Interviewer: The target is a class I SAM-dependent methyltransferase from Legionella, possibly a single domain of it: MRNHYMSMYDMRQFFKTYFSSASEKSILVKLLDKRFHPPSHTANILDLGCHDGALMKNIVNAYAKRLPEKLVITGVDPSLQAIKEYAKADFPIPVQTNTFAGTAEDYFDVCTDHFDWIFASQCLYWSPDLPKIIKQIHETGDSALIVIRGCHGIYEIQSQFRHYIGNHLEKFYTDKEVEMALRTQKILFQKESLSTSIRLPDKDSIELKWLILFFLQMEEESLGDKIFCEVRDWITSRTSGSIHHEVHFFWLGNAILQGITI

The starting binder is a nanobody, numbered sequentially along its chain: QVQLQESGGGLVQAGGSLRLSCAASGRISRIFFVGWYRQAPGKERELVATIFWFGLTDYADSVRGRFTIARDNAKNTVYLQMNSLNPEDTAVYYCNADIILASTGELMEYWGQGTQVTVSS

In silico complex, binder last:
């Protein structure tokens, strides 16, 4: 007989695969093709929310021939272990790697450098002062990319069923707040949006029950058949077997593709 | 962003007990999954105990009945209670977590730095 232990490992892998967006990172790298033109002599790059450096490694691998002979990369992340892994990152070209263990806000409090490029991927959701951090990115980098998700998909489900989960999911920013902060401060930007699609498991599957527990952040004891059927039926009435998410790319400074001015 | 910190390691005699802690700090929505791993010198890292946030636990056969994993969601901390320790339990113990940021696309994996457990005979 199969036991719970195999289900536990399968369950972890399911969630990691389901919510891992390798296609989003691949698409980000492709979008850089028209916009990523570092200086020919030395490039100084800031990687905000850098984690272990997987994204920056992908960028450097994809654009090694475009990068200058001397590349300086600064990784900023509050996770000490992630920063230690970042410092060990193996790049296909020579890179001087600097690290800072702290928030982006902590870093900008002490930063005196200027950067050719700033990447802020998936790291601004809970900034204590979003307009300020966006202004600092704009003033400190010649080019910048901010990546953040929209308010559709799982957030929509959570909003519909908030009465089951309460308000413990506090406010976080989406693309709307980033755009508002940019417009209010009169910072020029270009916005690109990518709709990604995550396939739902079969409507009667145990995997869908796991997802509903995840979406509503409920304990298993709290999700009875009545609640499960209600949530399942609502989700399936609004989708064709997939949840759609939007990822938004905000290009700042020299990363903006010039069309017609004036 | 998130940082994991292990604590509670040390030296103990065989038959003794230790309680390890894995505390998450920073802005998180919820710790979704924790696995405790251990690595003895010259050995591969092995999974010891797991817990999902909705209460489901699992243990390696070598520690079943002796180790208990538990969580305190209010403190964003997971504990590993280790009883009836023997010298074969000597290793560096690591916590590994999948943590939900409030964004639904932000299930991120983190590792702690490790804490040494030494069981003397």
């Amino acid at each position: 007989m199969r036991n719970h232990y195999m289900s536990m490992y399968d369950m972890r892998q399911f969630f990691k695969t389901y919510f891992s967006s390798a296609s989003e990172k691949s698409i980000l790298v492709k979008l850089l093709d028209k916009r990523f033109h570092p200086p020919s002599h030395t490039a100084n790059i800031l990687d905000l929310g850098c984690h272990d450096g997987a994204l920056m490694k992908n960028i450097v691998n994809a654009y090694a021939k475009r990068l200058p002979e001397k590349l300086v990369i600064t990784g900023v992340d509050p996770s000490l272990q992630a920063i230690k892994e970042y410092a060990k990152a193996d790049f296909p070209i020579p890179v001087q790697t600097n690290t800072f263990a702290g928030t982006a806000e902590d870093y900008f409090d002490v930063c005196t450098d200027h950067f050719d490029w700033i990447f802020a991927s998936q790291c601004l959701y809970w900034s204590p002062d979003l307009p300020k951090i966006i202004k600092q990115i704009h003033e400190t980098g010649d080019s910048a990319l901010i990546v953040i998700r929209g308010c559709h998909g799982i957030y929509e489900i959570q909003s519909q069923f908030r009465h089951y989960i309460g308000n413990h999911l506090e406010k976080f920013y989406t693309d709307k707040e980033v755009e508002m902060a940019l417009r209010t401060q009169k910072i020029l930007f270009q916005k690109e949006s990518l709709s990604t699609s995550i396939r739902l498991p079969d409507k009667d599957s145990i995997e869908l029950k796991w997802l509903i527990l995840f979406f509503l952040q409920m304990e298993e004891e709290s999700l009875g058949d009545k609640i499960f059927c209600e949530v399942r039926d609502w989700i399936t009435s609004r989708t064709s077997g997939s949840i759609h998410h939007e990822v938004h790319f905000f290009w700042l400074g020299n990363a903006i593709l010039q069309g017609i001015t004036i | 962003q998130v940082q994991l910190q292990e604590s509670g390691g040390g030296l103990v005699q065989a038959g003794g007990s230790l309680r390890l802690s894995c505390a998450a700090s920073g802005r998180i929505s919820r710790i979704f999954f924790v696995g405790w791993y251990r690595q003895a010198p010259g050995k591969e890292r092995e999974l010891v105990a797991t817990i999902f946030w909705f209460g489901l636990t699992d243990y390696a056969d070598s520690v079943r009945g002796r180790f208990t994993i538990a969580r305190d969601n209010a403190k964003n901390t997971v504990y590993l209670q280790m009883n009836s320790l023997n010298p074969e339990d000597t290793a560096v113990y690591y916590c590994n977590a999948d943590i939900i940021l409030a964004s639904t696309g932000e299930l991120m994996e983190y590792w702690g730095q490790g804490t040494q457990v030494t069981v003397s005979s």

What is the site like?

Designer: It spans target helices, loops and some strand, mixing hydrophobic and charged side chains. The starting nanobody has no reliable pose there. All structures and binding effects here are computed estimates, and only experiments could confirm them.

Interviewer: What do W53F and L56K do in the binder's CDR2?

Designer: The variant ranks better and becomes the current lead. A defined pose emerges, with F53 against target F15, L213 and F214, and K56 along target M8 and M11. The smaller ring may fit that hydrophobic patch more easily, but either edit could be responsible.

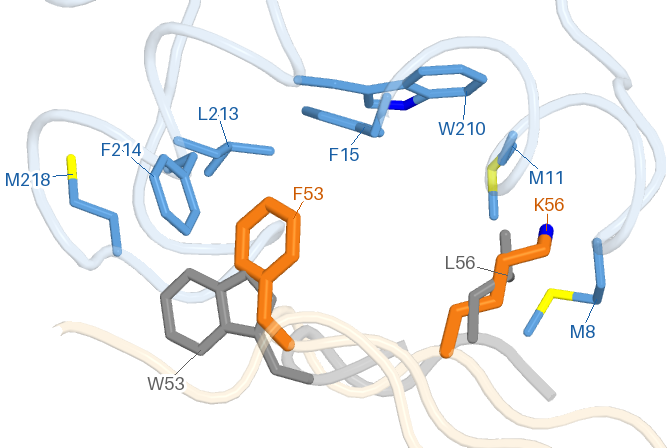
W53F and L56K near target M8, M11, F15, L213 and F214, with old side chains gray, new ones orange and target residues blue. Each close-up shows one of several predicted models, with close polar atoms joined by dashes; some don't hold up in repeat predictions, and the text doesn't count them.

Interviewer: And N96Q with S103A, in CDR3?

Designer: They rank about the same, so the current lead stays. Glutamine preserves asparagine's hydrogen bond to target R12, and alanine rests on target F172 as serine does.

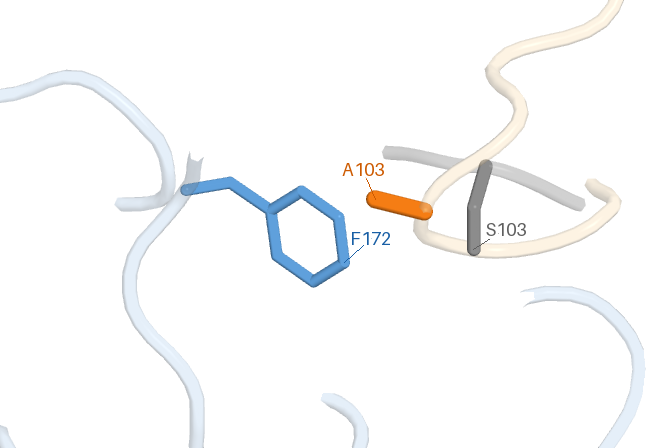
S103A beside target F172.

Interviewer: What about R30G and F32L in CDR1, F53W in CDR2 and M108L in CDR3?

Designer: That variant underperforms in silico and is dropped. No dependable pose remains. In the current lead, R30 touches target F214 and Q217 and hydrogen-bonds to the F214 backbone, F32 and F53 meet target F15, and M108 meets target H51. Removing the arginine side chain or restoring the bulky tryptophan could hurt, but the edits can't be separated.

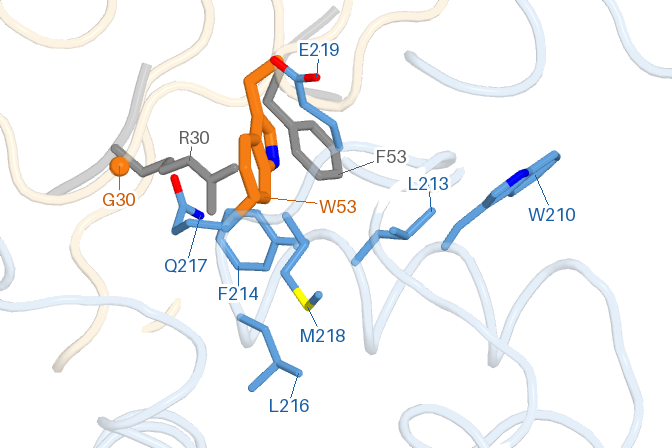
F53W and R30G near target W210, L213, F214 and Q217.

Interviewer: How does A102G fare in CDR3?

Designer: It is predicted to bind better and is kept. Alanine has no lasting contact, while glycine just grazes target Y125, W126 and F172. Binder framework residue L47 also reaches target Y5. Perhaps glycine lets the loop settle closer to those rings.

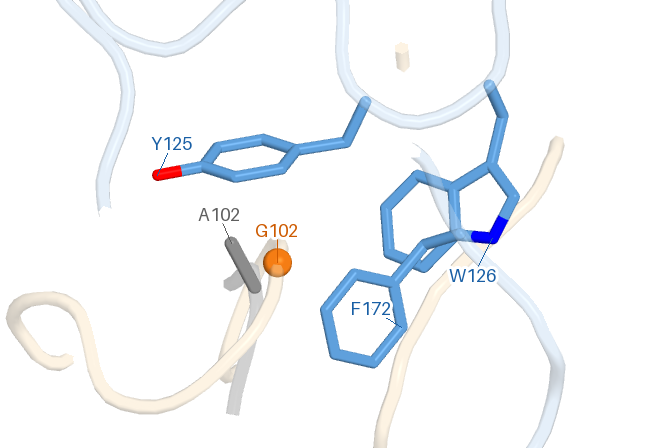
A102G near target Y125, W126 and F172.

Interviewer: Then F54L in CDR2, with G102Q?

Designer: The pair ranks far worse and is discarded. The pose becomes uncertain. In the current lead, F54 lies against target M11, L213, E219 and E220, with a backbone-to-backbone hydrogen bond to E220. Leucine may fill that space poorly, or glutamine may crowd the rings near binder position 102.

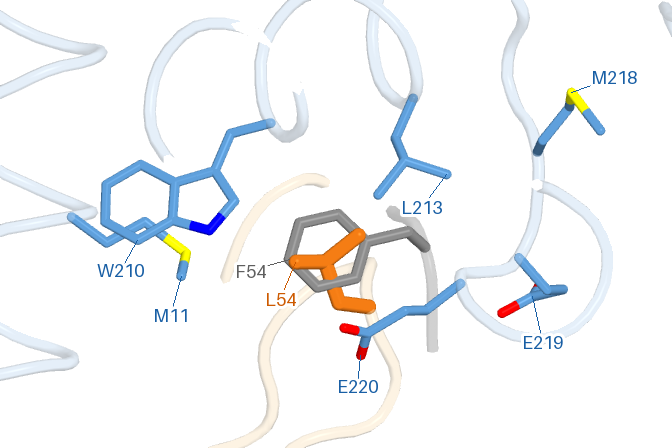
F54L among target M11, W210, L213, E219 and E220.

Interviewer: What happens with F32L and, in CDR3, T104S?

Designer: This variant outperforms the current lead in silico and replaces it. Leucine keeps phenylalanine's contacts with target F15 and F214, so a ring seems unnecessary there. Serine retains target I154 but gives up H245. Elsewhere, binder E106 gains a hydrogen bond to target S21, while binder L47 and F54 lose target Y5 and M11, respectively. Neither edit can be credited alone.

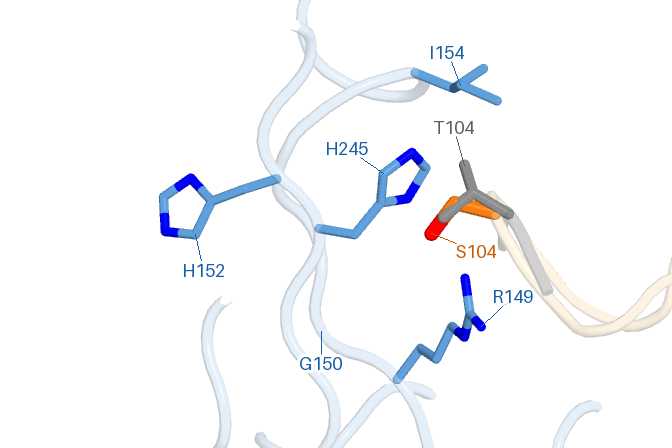
T104S near target R149, I154 and H245.

Interviewer: How about S29T and R30L in CDR1, with D98G and M108L in CDR3?

Designer: Together they rank better, and all carry forward. L30 covers target F214 and Q217 without arginine's hydrogen bond, plausibly suiting that partly hydrophobic surface. Position 29 trades packing on target F172 for a light touch on W126 and Q217, and L108 stays on target H51. D98G removes a salt bridge to target R12, but binder Y37 now meets R12, and binder R27 forms a salt bridge with target E170. The gain belongs to the set.

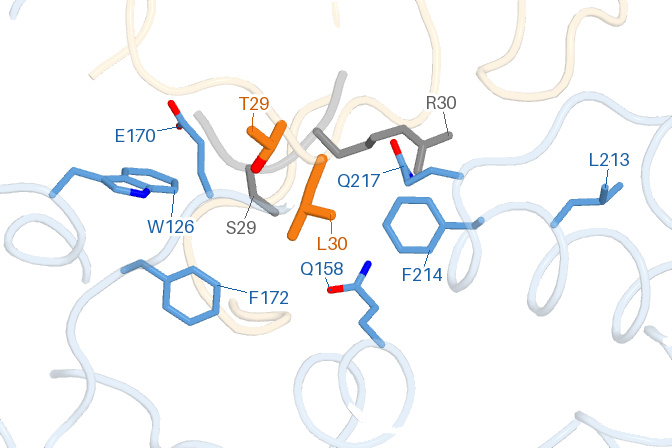
R30L and S29T near target W126, F172, F214 and Q217.

Interviewer: What comes of L30P, L32N, D58N in CDR2 and E106K in CDR3?

Designer: The variant is predicted to bind far worse and is set aside. It has no reliable pose. The current lead uses L30 and L32 to cover target F214, with L32 also on F15 and F19. Its D58 hydrogen-bonds to the backbone of target M8, and its E106 forms a salt bridge with target K25. Proline's rigidity, a polar group among rings, the neutralized aspartate or lysine facing lysine could each contribute.

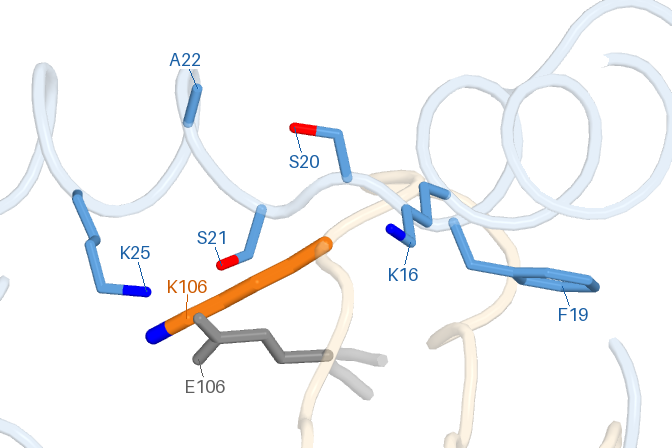
E106K near target S21 and K25, with the variant overlaid on the earlier design's pose.

Interviewer: And L101W with G102E, both in CDR3?

Designer: They rank worse, leaving the current lead in place. Tryptophan adds target Y125 to leucine's W126 contact, and glutamate presses against target F172. However, binder F33 loses target K16, and binder E106 loses target S21 and sits near the like-charged E24. The extra bulk may displace the loop.

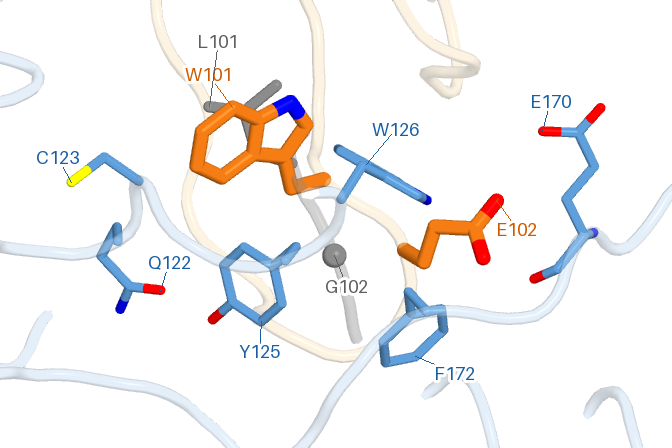
L101W and G102E near target Y125, W126 and F172.

Interviewer: What about F52L in CDR2 with S103K?

Designer: This pair underperforms in silico and isn't kept. F52 contacts target M11, R12 and F15, whereas leucine meets M8 and M11. Lysine extends from target F172 to F214 and Q217 but lacks serine's hydrogen bond to the target G150 backbone. The salt bridge from binder R27 to target E170 also disappears, suggesting that the interface shifts.

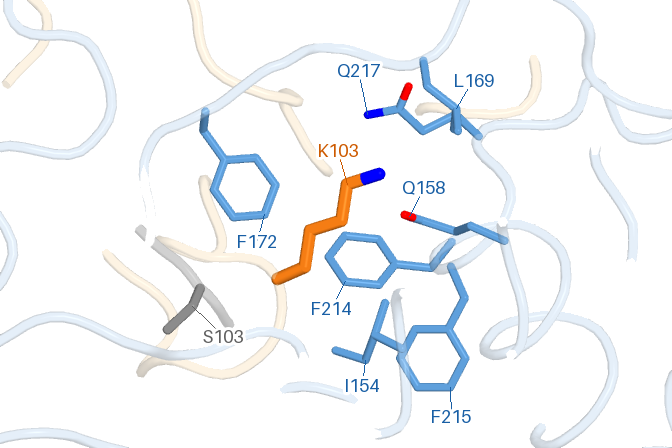
S103K near target F172, F214 and Q217, with the old binder overlaid on the new pose.

Interviewer: What does E106Y do?

Designer: It outperforms the current lead in silico and takes over. Glutamate's hydrogen bond to target S21 and salt bridge to K25 give way to tyrosine packing against target S21, E24, Q122 and R149. A neutral ring may suit these mixed charges better. Nearby, binder L101 gains target Y125, and binder S103 gains target Y155 and switches its hydrogen bond from target G150 to Q158.

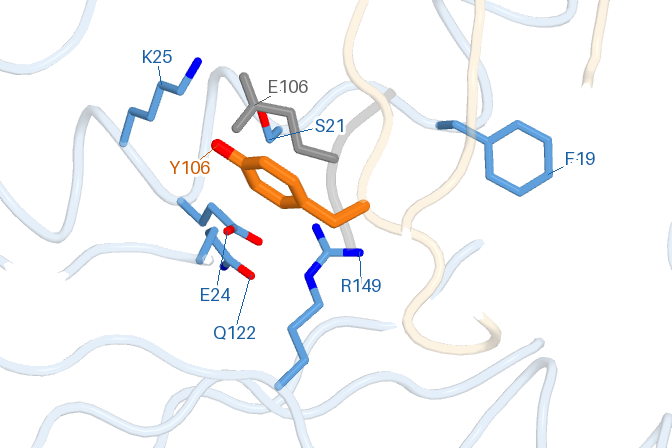
E106Y among target S21, E24, K25, Q122 and R149.

Interviewer: And S103G?

Designer: Predicted binding is worse, so serine stays. Glycine only brushes target I154, Y155 and F172, losing serine's packing and its hydrogen bond to Q158. Since the earlier alanine variant holds level, a small side chain may matter more than the hydroxyl itself.

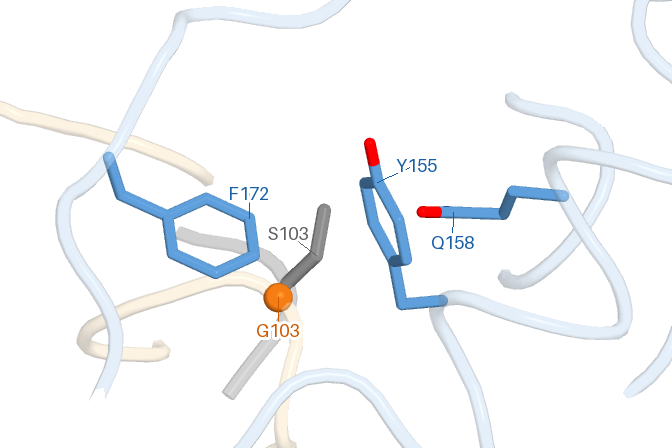
S103G near target Y155, Q158 and F172.

Interviewer: How does F54K fare?

Designer: It ranks far worse and is dropped. No convincing pose survives. In the current lead, F54 nestles among target M11, F15, W210 and L213. Despite neighboring target E219 and E220, this pocket appears to want a hydrophobic ring, which also fits the leucine variant's result.

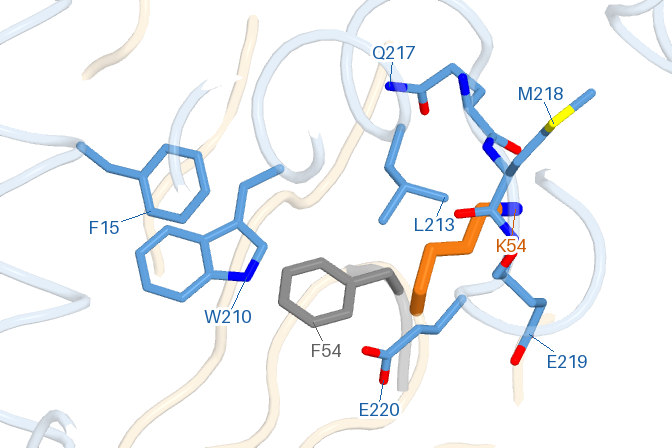
F54K near target F15, W210, L213, E219 and E220, with the variant overlaid on the earlier design's pose.

Interviewer: And L108F?

Designer: It underperforms by a wide margin in silico, so leucine remains. Both residues contact target H51, but with phenylalanine, binder L101 loses target Y125, and binder S103 loses target Y155 and Q158, returning to G150. The ring may nudge CDR3 aside, though the contacts don't fully explain so large a drop.

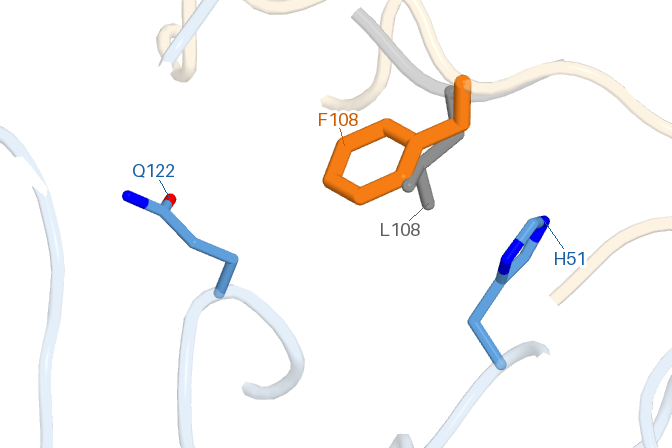
L108F beside target H51 and Q122.

Interviewer: Which design ranks best overall?

Designer: The E106Y variant, which ranks far better than the start and has a confidently predicted interface. It carries S29T, R30L, F32L, W53F, L56K, D98G, A102G, T104S, E106Y and M108L: QVQLQESGGGLVQAGGSLRLSCAASGRITLILFVGWYRQAPGKERELVATIFFFGKTDYADSVRGRFTIARDNAKNTVYLQMNSLNPEDTAVYYCNAGIILGSSGYLLEYWGQGTQVTVSS

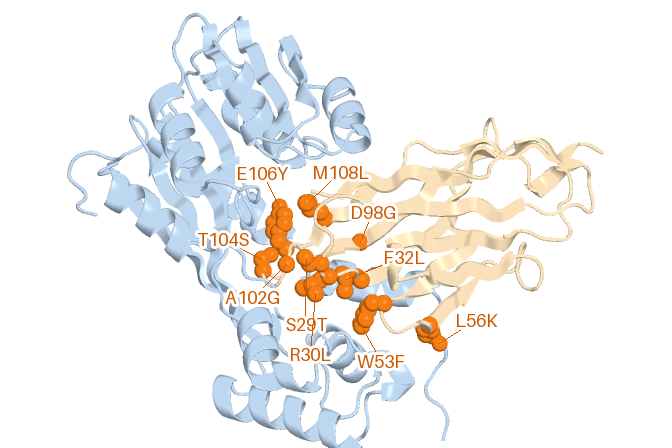
The final complex, with the target pale blue, the binder pale orange and side chains that differ from the start as orange spheres.

Interviewer: So what does this target want from a binder?

Designer: The predictions favor hydrophobic coverage of target M11, F15, F19, W210, L213 and F214, supplied by binder leucines at 30 and 32 and phenylalanines at 52, 53 and 54. In CDR3 they favor glycine at 102, a small side chain at 103, tyrosine at 106 and leucine at 108. Polar contacts complete the modelled interface: binder Y37, T50 and N96 with target R12, and salt bridges from binder R27, R71 and E109 to target E170, E219 and K16, respectively.

The clearest things to avoid are lysine at binder position 54, phenylalanine at 108 and glycine at 103. Larger residues at 101 through 103 and a polar one at 32 also look unfavorable, though that evidence comes only from combined edits.